Mutating a minibinder against a baseplate J/gp47 family protein

The target was a baseplate J/gp47 family protein from Enterobacterales.

Target sequence: GLPSDETLKAVQAHIDDQRPVTAKDTLVMAPEPLSTDISVRVSLDGLSLDEARTQITLVLTDYFRRLAPGEIAVRTQIGALISDITGVVDYELTAPTGNVVPEVSEKTVQWIRPGTITTGELK

Starting binder sequence: SEDDENENALFMIIPIDVEDPEEFLEKLKERVLEELGVKLYDFYDEEDGEYYVVIVVPGVFEGKTVEEIIEQMLDYLNVFDRIYREIEEELENQ

Structure prediction before any mutation:
């Protein structure tokens, strides 16, 4: 879970007081989650739709969970992960429509999280 | 079950004030990954013209007191500071 505002303030104050000289302007932040929905339709051979849903959800959830805060989710990488599943002949990725670029600034550090992953048939 | 280590992380955002930030940042990222086991992220703020780095300190909140959190954050920051100064010295002596 995310820390309370009071915890963040306490940590920030202590870091401000005790930080080394190089890091004198250190800002302490909790991550801001950026939930990302995925919608894909697949053409299958030797794999049922239910099996495809399970494997796609597993693979994409793993991909999103390995993304560090501020790291871009790359649409072509998502496609590659789907197409690498044995039994997926073709796919059409309808969401996201482009790379998902989290905001990283003095105001926020966004962190991409898996949202709803929807898998349907192509045909 | 899902134990997403990044959900229990805190970030430290630190400005970088060096002459050649691209070379410095390349070395800093390599050393931070090597010594702290975390990826270091950077961004450029066009409004103030400065580079910043983001240090992710994983696993900070789960079952810890505020004092334990602070200790962990300072441990990371002290390693960062040493690496930073070593790279500054390295580049100045070339």

All target–binder complexes described here were modeled, and the binding outcomes drawn from them were predictions, not measurements.

1. The combination p.Asp4Tyr + p.Asn8Met + p.Phe11Leu + p.Tyr41Gln was predicted to strengthen binding greatly and was carried forward. Binder Asp4 had rested against target Arg65, whereas the tyrosine covered target Leu67, Ala68, Pro69 and Trp111, a nonpolar patch suited to a ring. Binder Leu11 kept the backbone hydrogen bond to target Met29, Met8 gave up a hydrogen bond to target Gly1, and Gln41 traded target Ala68 for Gly70. No single mutation could be credited.

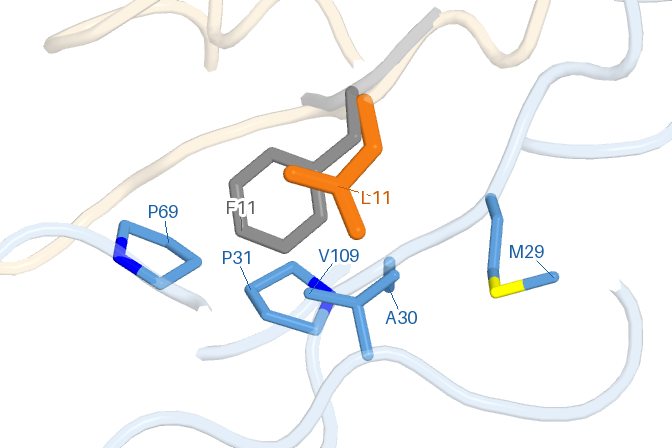
Binder p.Phe11Leu, with the old side chain in gray, the new in orange, and target Met29, Ala30, Pro31, Pro69 and Val109 in blue. Here and below, any dashes link polar atoms that lie close in one sampled model; some don't hold up in repeat predictions, and the text doesn't count them.

2. With p.Glu2Ser + p.Glu5Gln + p.Leu10Arg + p.Leu11Ile, the design was expected to be a weaker binder than the best design so far and was set aside. Binder Gln5 lacked the glutamate's salt bridge to target Arg65, and in the binder's first strand neither Arg10 nor Ile11 retained contact with target Ala30. Either loss could have contributed.

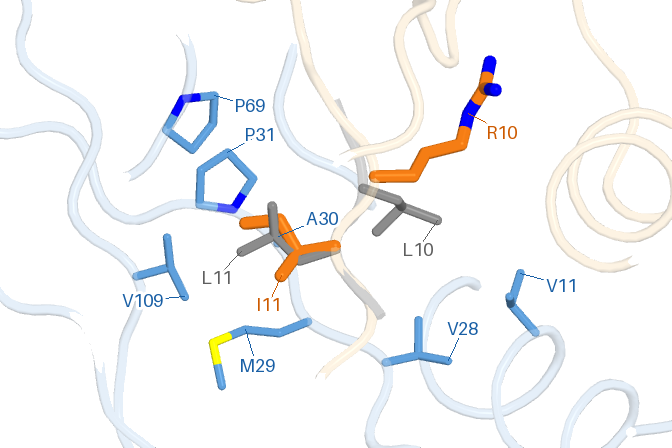
Binder p.Leu10Arg + p.Leu11Ile near target Val28, Met29, Ala30 and Pro31.

3. The pair p.Tyr4Asn + p.Glu7Gln was predicted to be deleterious and was dropped. Binder position 7 only grazed the target with either residue. The small, polar Asn4 left the patch around target Pro69 that tyrosine had covered, making it the likelier cause.

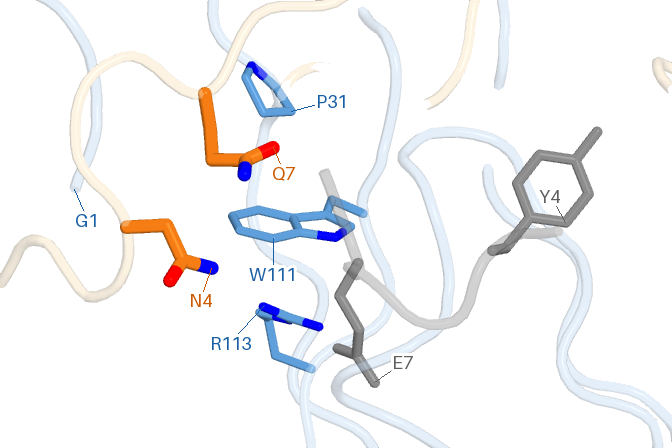
Binder p.Tyr4Asn + p.Glu7Gln near target Gly1, Pro31, Trp111 and Arg113, with the old binder overlaid on the new pose.

4. Together, p.Glu2Asn + p.Glu7Gly + p.Val56Pro + p.Leu77Asp were predicted to be neutral and were not kept. In the binder's second helix, Asp77 exchanged leucine's contacts with target Ile15 and Pro20 for a salt bridge to target Arg19, perhaps an even trade. Binder Pro56 met target Pro69 as valine had, and the other two positions were scarcely engaged.

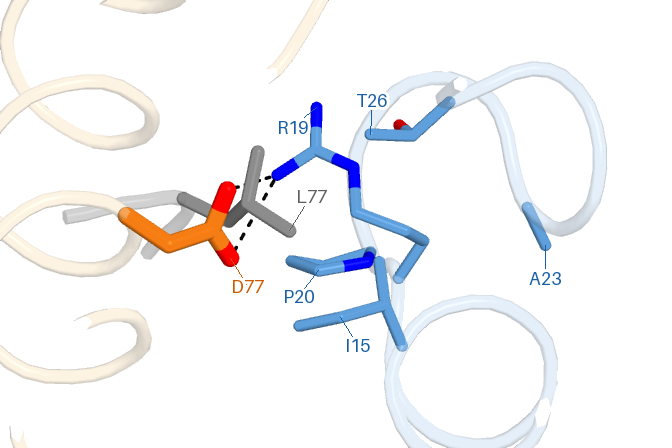
Binder p.Leu77Asp beside target Ile15, Arg19 and Pro20.

5. The mutations p.Pro15Phe + p.Ile70Thr were predicted to weaken binding and were discarded. Binder Phe15, just past the first strand, gained backbone hydrogen bonds to target Lys24 and Asp25. However, helix residue Thr70 lost isoleucine's contact with target Val11, and binder Tyr4 left target Leu67 and Ala68. The nonpolar losses may have outweighed the new bonds.

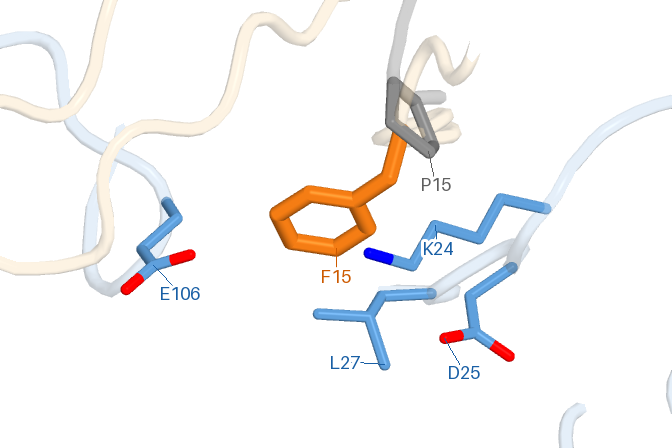
Binder p.Pro15Phe with target Lys24, Asp25, Leu27 and Glu106.

6. Introducing p.Ala9Ile + p.Ile13Arg was predicted to be beneficial, and this became the best design so far. The pose shifted, moving the strand pairing along by two residues. Binder Ile9, whose predecessor had touched target Trp111, took over the backbone bond to target Met29 and nestled against target Pro31 and Val109. Binder Leu11 replaced Ile13 opposite target Leu27. Binder Arg13 made backbone bonds to target Lys24 and Asp25 and a salt bridge to the latter, plausibly offsetting the lysine's like charge.

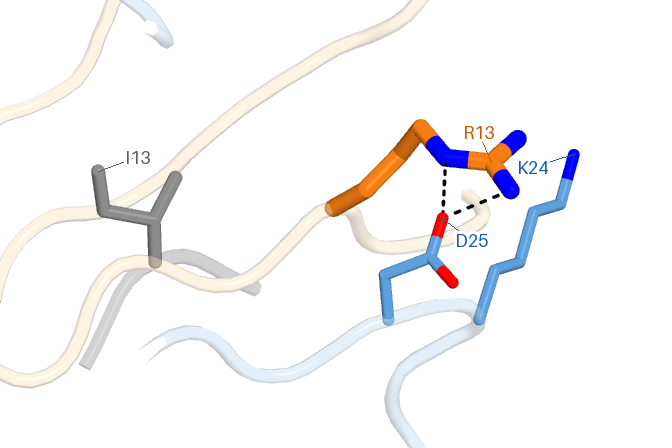
Binder p.Ile13Arg beside target Lys24 and Asp25, with the old binder overlaid on the new pose.

7. The step p.Ile9Ala + p.Asn78Glu was predicted to be severely damaging and was not adopted. Binder Ala9 kept the backbone bond to target Met29 but lost the packing against target Met29, Pro31 and Val109. Since binder position 78 had no persistent contact either way, the result suggested that strand pairing needed support from a larger nonpolar side chain.

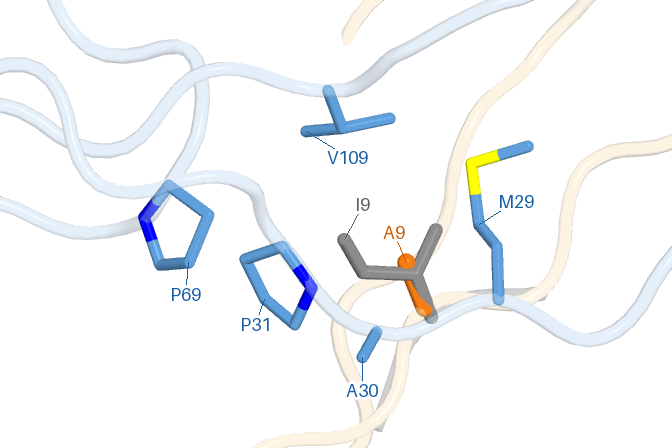
Binder p.Ile9Ala facing target Met29, Pro31 and Val109.

8. For p.Tyr4Leu + p.Met8Leu, a weaker binder was expected, so both were dropped. In the shifted pose, binder Met8 had reached target Pro3, Thr7, Leu8 and Val11; the shorter, branched leucine met target Leu8 and Val28. Binder Leu4 kept target Trp111 and gained Arg65 but lost the ring's other partners. Reduced reach at either position may have mattered.

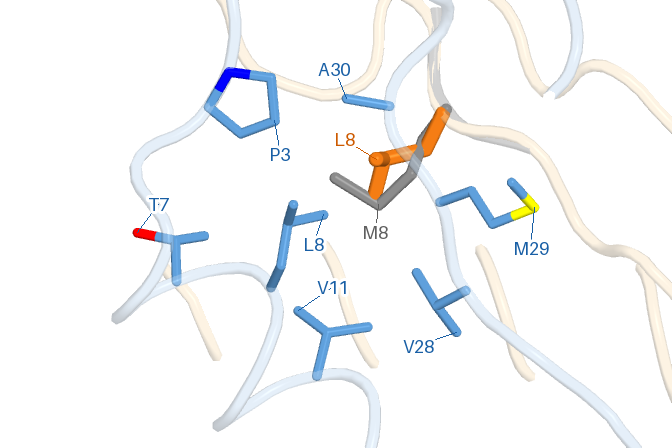
Binder p.Met8Leu among target Pro3, Thr7, Leu8, Val11 and Val28.

9. The set p.Glu7Asp + p.Arg13His + p.Glu50Leu + p.Tyr84Leu was predicted to weaken binding sharply and was rejected. Binder His13 preserved the backbone bonds, but two salt bridges disappeared: binder Arg13 to target Asp25, and binder Glu50 to target Lys24. Binder Leu84 also drew away from target Thr22, while position 7 stayed marginal. Lost charge pairing was a plausible cause, though it was not isolated.

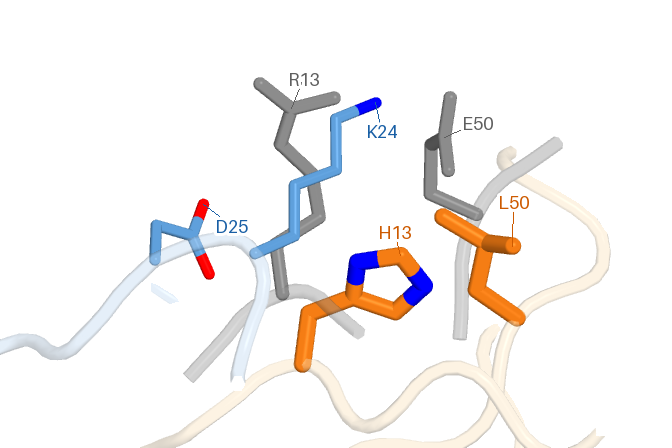
Binder p.Arg13His + p.Glu50Leu with target Lys24 and Asp25.

10. The mutations p.Ile9Phe + p.Tyr84Phe were predicted to be deleterious and were left behind. Binder Phe84 still leaned on target Thr22. Binder Phe9 lay against target Pro31, Pro69 and Trp111 without the backbone bond to target Met29. Taken with step 7, this hinted that alanine was too small here and phenylalanine too bulky.

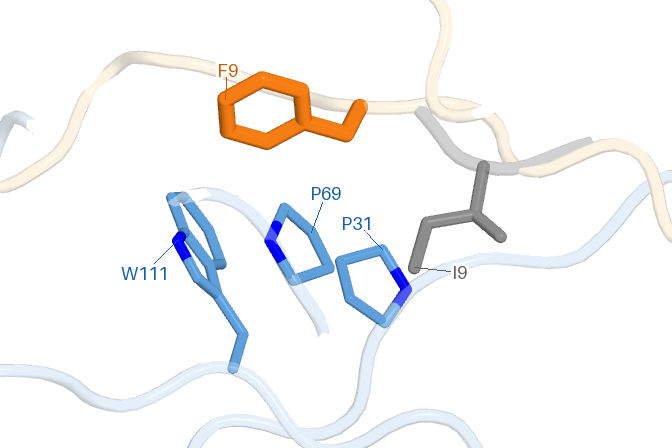
Binder p.Ile9Phe near target Pro31, Pro69 and Trp111, with the old binder overlaid on the new pose.

11. The design carrying p.Leu10Tyr + p.Arg13Gly was expected to be a much weaker binder and went no further. Binder Tyr10, like leucine, only skimmed the target. Binder Gly13 lost the salt bridge to target Asp25 along with its backbone bonds; the pose shifted, and binder Ile9 separated from target Met29. Glycine's flexibility may have loosened the whole strand.

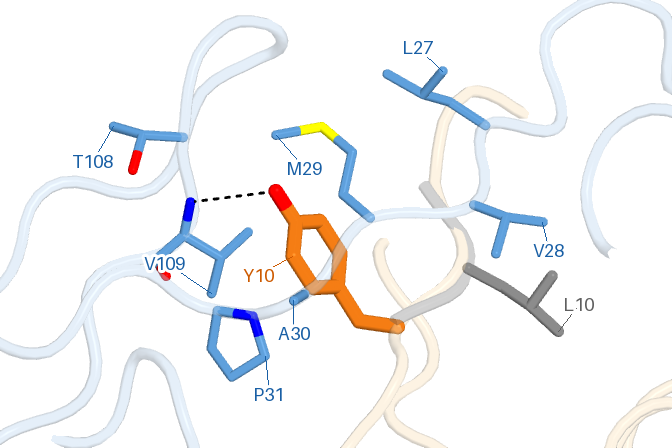
Binder p.Leu10Tyr alongside target Leu27, Val28 and Met29.

12. Combining p.Glu7Asp + p.Leu10Trp was predicted to be damaging, and neither was retained. Binder Trp10 made firmer contact with target Val28, but binder Asp7 lost its light contacts and Arg13 lost its backbone bond to target Lys24. The large indole may have disturbed pairing farther along the strand.

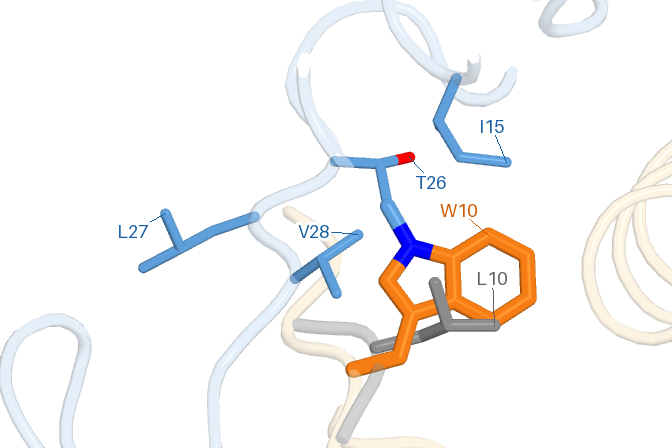
Binder p.Leu10Trp with target Ile15, Thr26, Leu27 and Val28.

13. The pair p.Val66Leu + p.Leu77Asp was predicted to be advantageous and was carried forward. Binder Val66 had hardly reached target Ala10, whereas the longer leucine sat against both Thr7 and Ala10 of the target helix. Binder Asp77 left target Thr26, stayed against Ile15 and hydrogen-bonded to target Gln18. Binder Ile69 and Leu74 also gained contacts, suggesting a closer fit between the helices. Aspartate had appeared in the neutral step 4 too, so its own contribution remained uncertain.

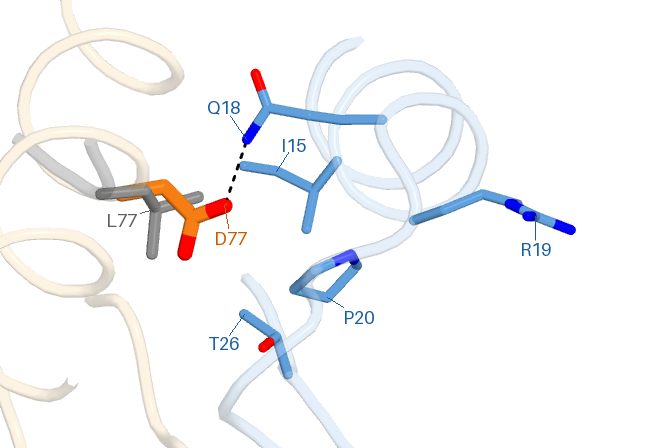
Binder p.Leu77Asp near target Ile15, Gln18 and Thr26.

14. The step p.Asn6Tyr + p.Glu7Gly was predicted to be strongly deleterious relative to the best design so far and was discarded. Binder loop residue Asn6 had hydrogen-bonded to the backbone of target Gly1, which tyrosine merely rested against. Binder Gly7 lost glutamate's contact with target Pro69, and binder Phe61 left target Gly1 and Leu2.

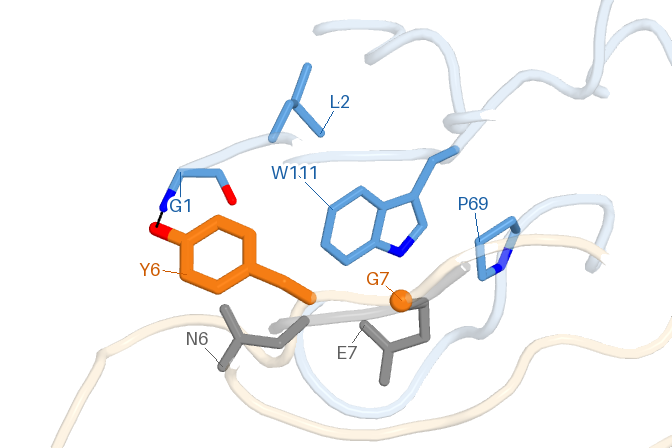
Binder p.Asn6Tyr + p.Glu7Gly with target Gly1, Leu2, Pro69 and Trp111.

15. Together, p.Asn6Tyr + p.Asp48Lys were predicted to weaken binding greatly and were not kept. Binder Lys48 removed a negative charge near target Glu106, which should have eased repulsion. Yet the pose shifted, and binder Tyr6 lay against target Pro3 and Thr7, again without the hydrogen bond to Gly1.

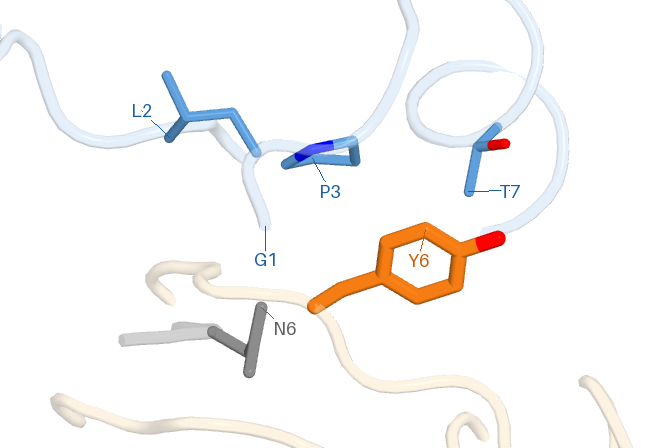
Binder p.Asn6Tyr beside target Gly1, Leu2, Pro3 and Thr7.

16. With p.Glu5Asp + p.Asn6Tyr, the design was expected to be a far weaker binder and was set aside. Both binder positions lost their hydrogen bonds to target Gly1, and the tyrosine settled on target Ala68, Pro69 and Trp111. Three large setbacks sharing this tyrosine implicated the loss of binder Asn6, although the mutation was never made alone.

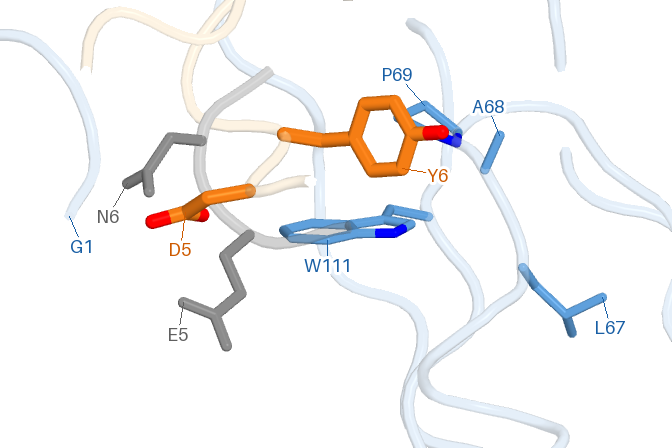
Binder p.Glu5Asp + p.Asn6Tyr near target Gly1, Ala68, Pro69 and Trp111.

17. The mutations p.Glu2Asn + p.Val54Ile were predicted to be damaging and were dropped. Binder Glu2 had only brushed target Arg66, and asparagine made no lasting contact. In the binder's third strand, Ile54 engaged target Val109 less than valine had, suggesting that the extra carbon fitted poorly.

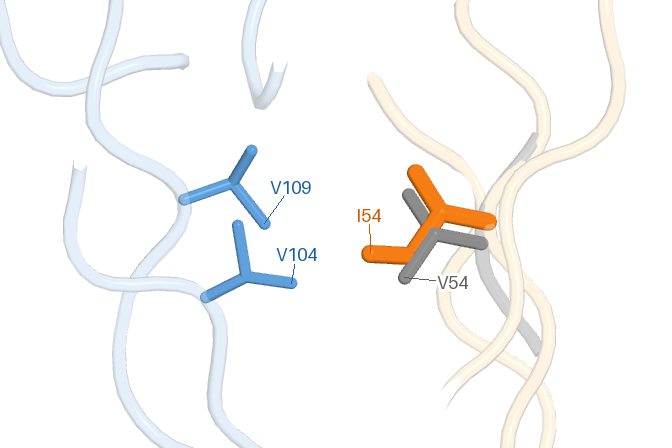
Binder p.Val54Ile facing target Val104 and Val109.

18. The set p.Leu10Phe + p.Pro15Asp + p.Met73Val + p.Asp77Gln was predicted to be deleterious and was not adopted. Binder Phe10 added contacts with target Thr26 and Val28, while binder Asp15 and Val73 kept their predecessors' partners. Binder Gln77 moved to target Pro20, giving up target Ile15 and the hydrogen bond to Gln18. That loss may have mattered, but the contacts did not single out a cause.

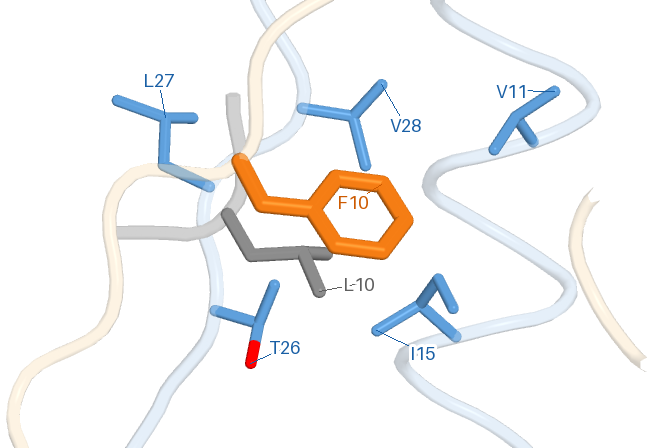
Binder p.Leu10Phe among target Val11, Ile15, Thr26 and Val28.

The best design overall came from step 13 and combined the mutations of steps 1, 6 and 13. It was expected to be a much stronger binder than the starting design, and its interface was modeled with confidence.

Final binder sequence: SEDYENEMILLMRIPIDVEDPEEFLEKLKERVLEELGVKLQDFYDEEDGEYYVVIVVPGVFEGKTLEEIIEQMLDYDNVFDRIYREIEEELENQ

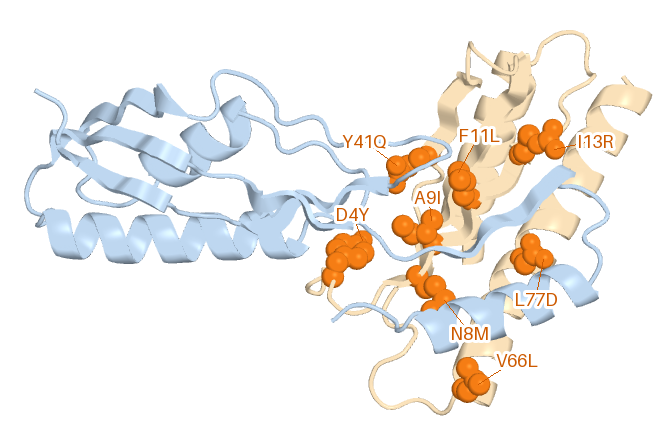
The whole final complex, with the target in pale blue, the binder in pale orange and side chains that differ from the start as orange spheres.

For this target, the predictions favored a binder strand paired with the target backbone from Lys24 to Met29. On that strand they favored flexible, nonpolar Met8, medium-sized aliphatic Ile9 and Leu11, and positively charged Arg13 opposite target Asp25, with binder Glu50 nearby to pair with target Lys24. In the preceding binder loop they preferred aromatic Tyr4 against target Trp111, and Glu5 and Asn6 hydrogen-bonded to target Gly1. Along the target helix they favored nonpolar binder Leu66, Ile70 and Leu74, with Asp77 as a polar partner for target Gln18.

The predictions disfavored designs with alanine or phenylalanine at binder position 9, glycine or histidine at 13, tyrosine at 6, arginine or an aromatic residue at 10, isoleucine at 54, or no ring at 4. Because mutations always came in groups, each of these preferences remained an inference.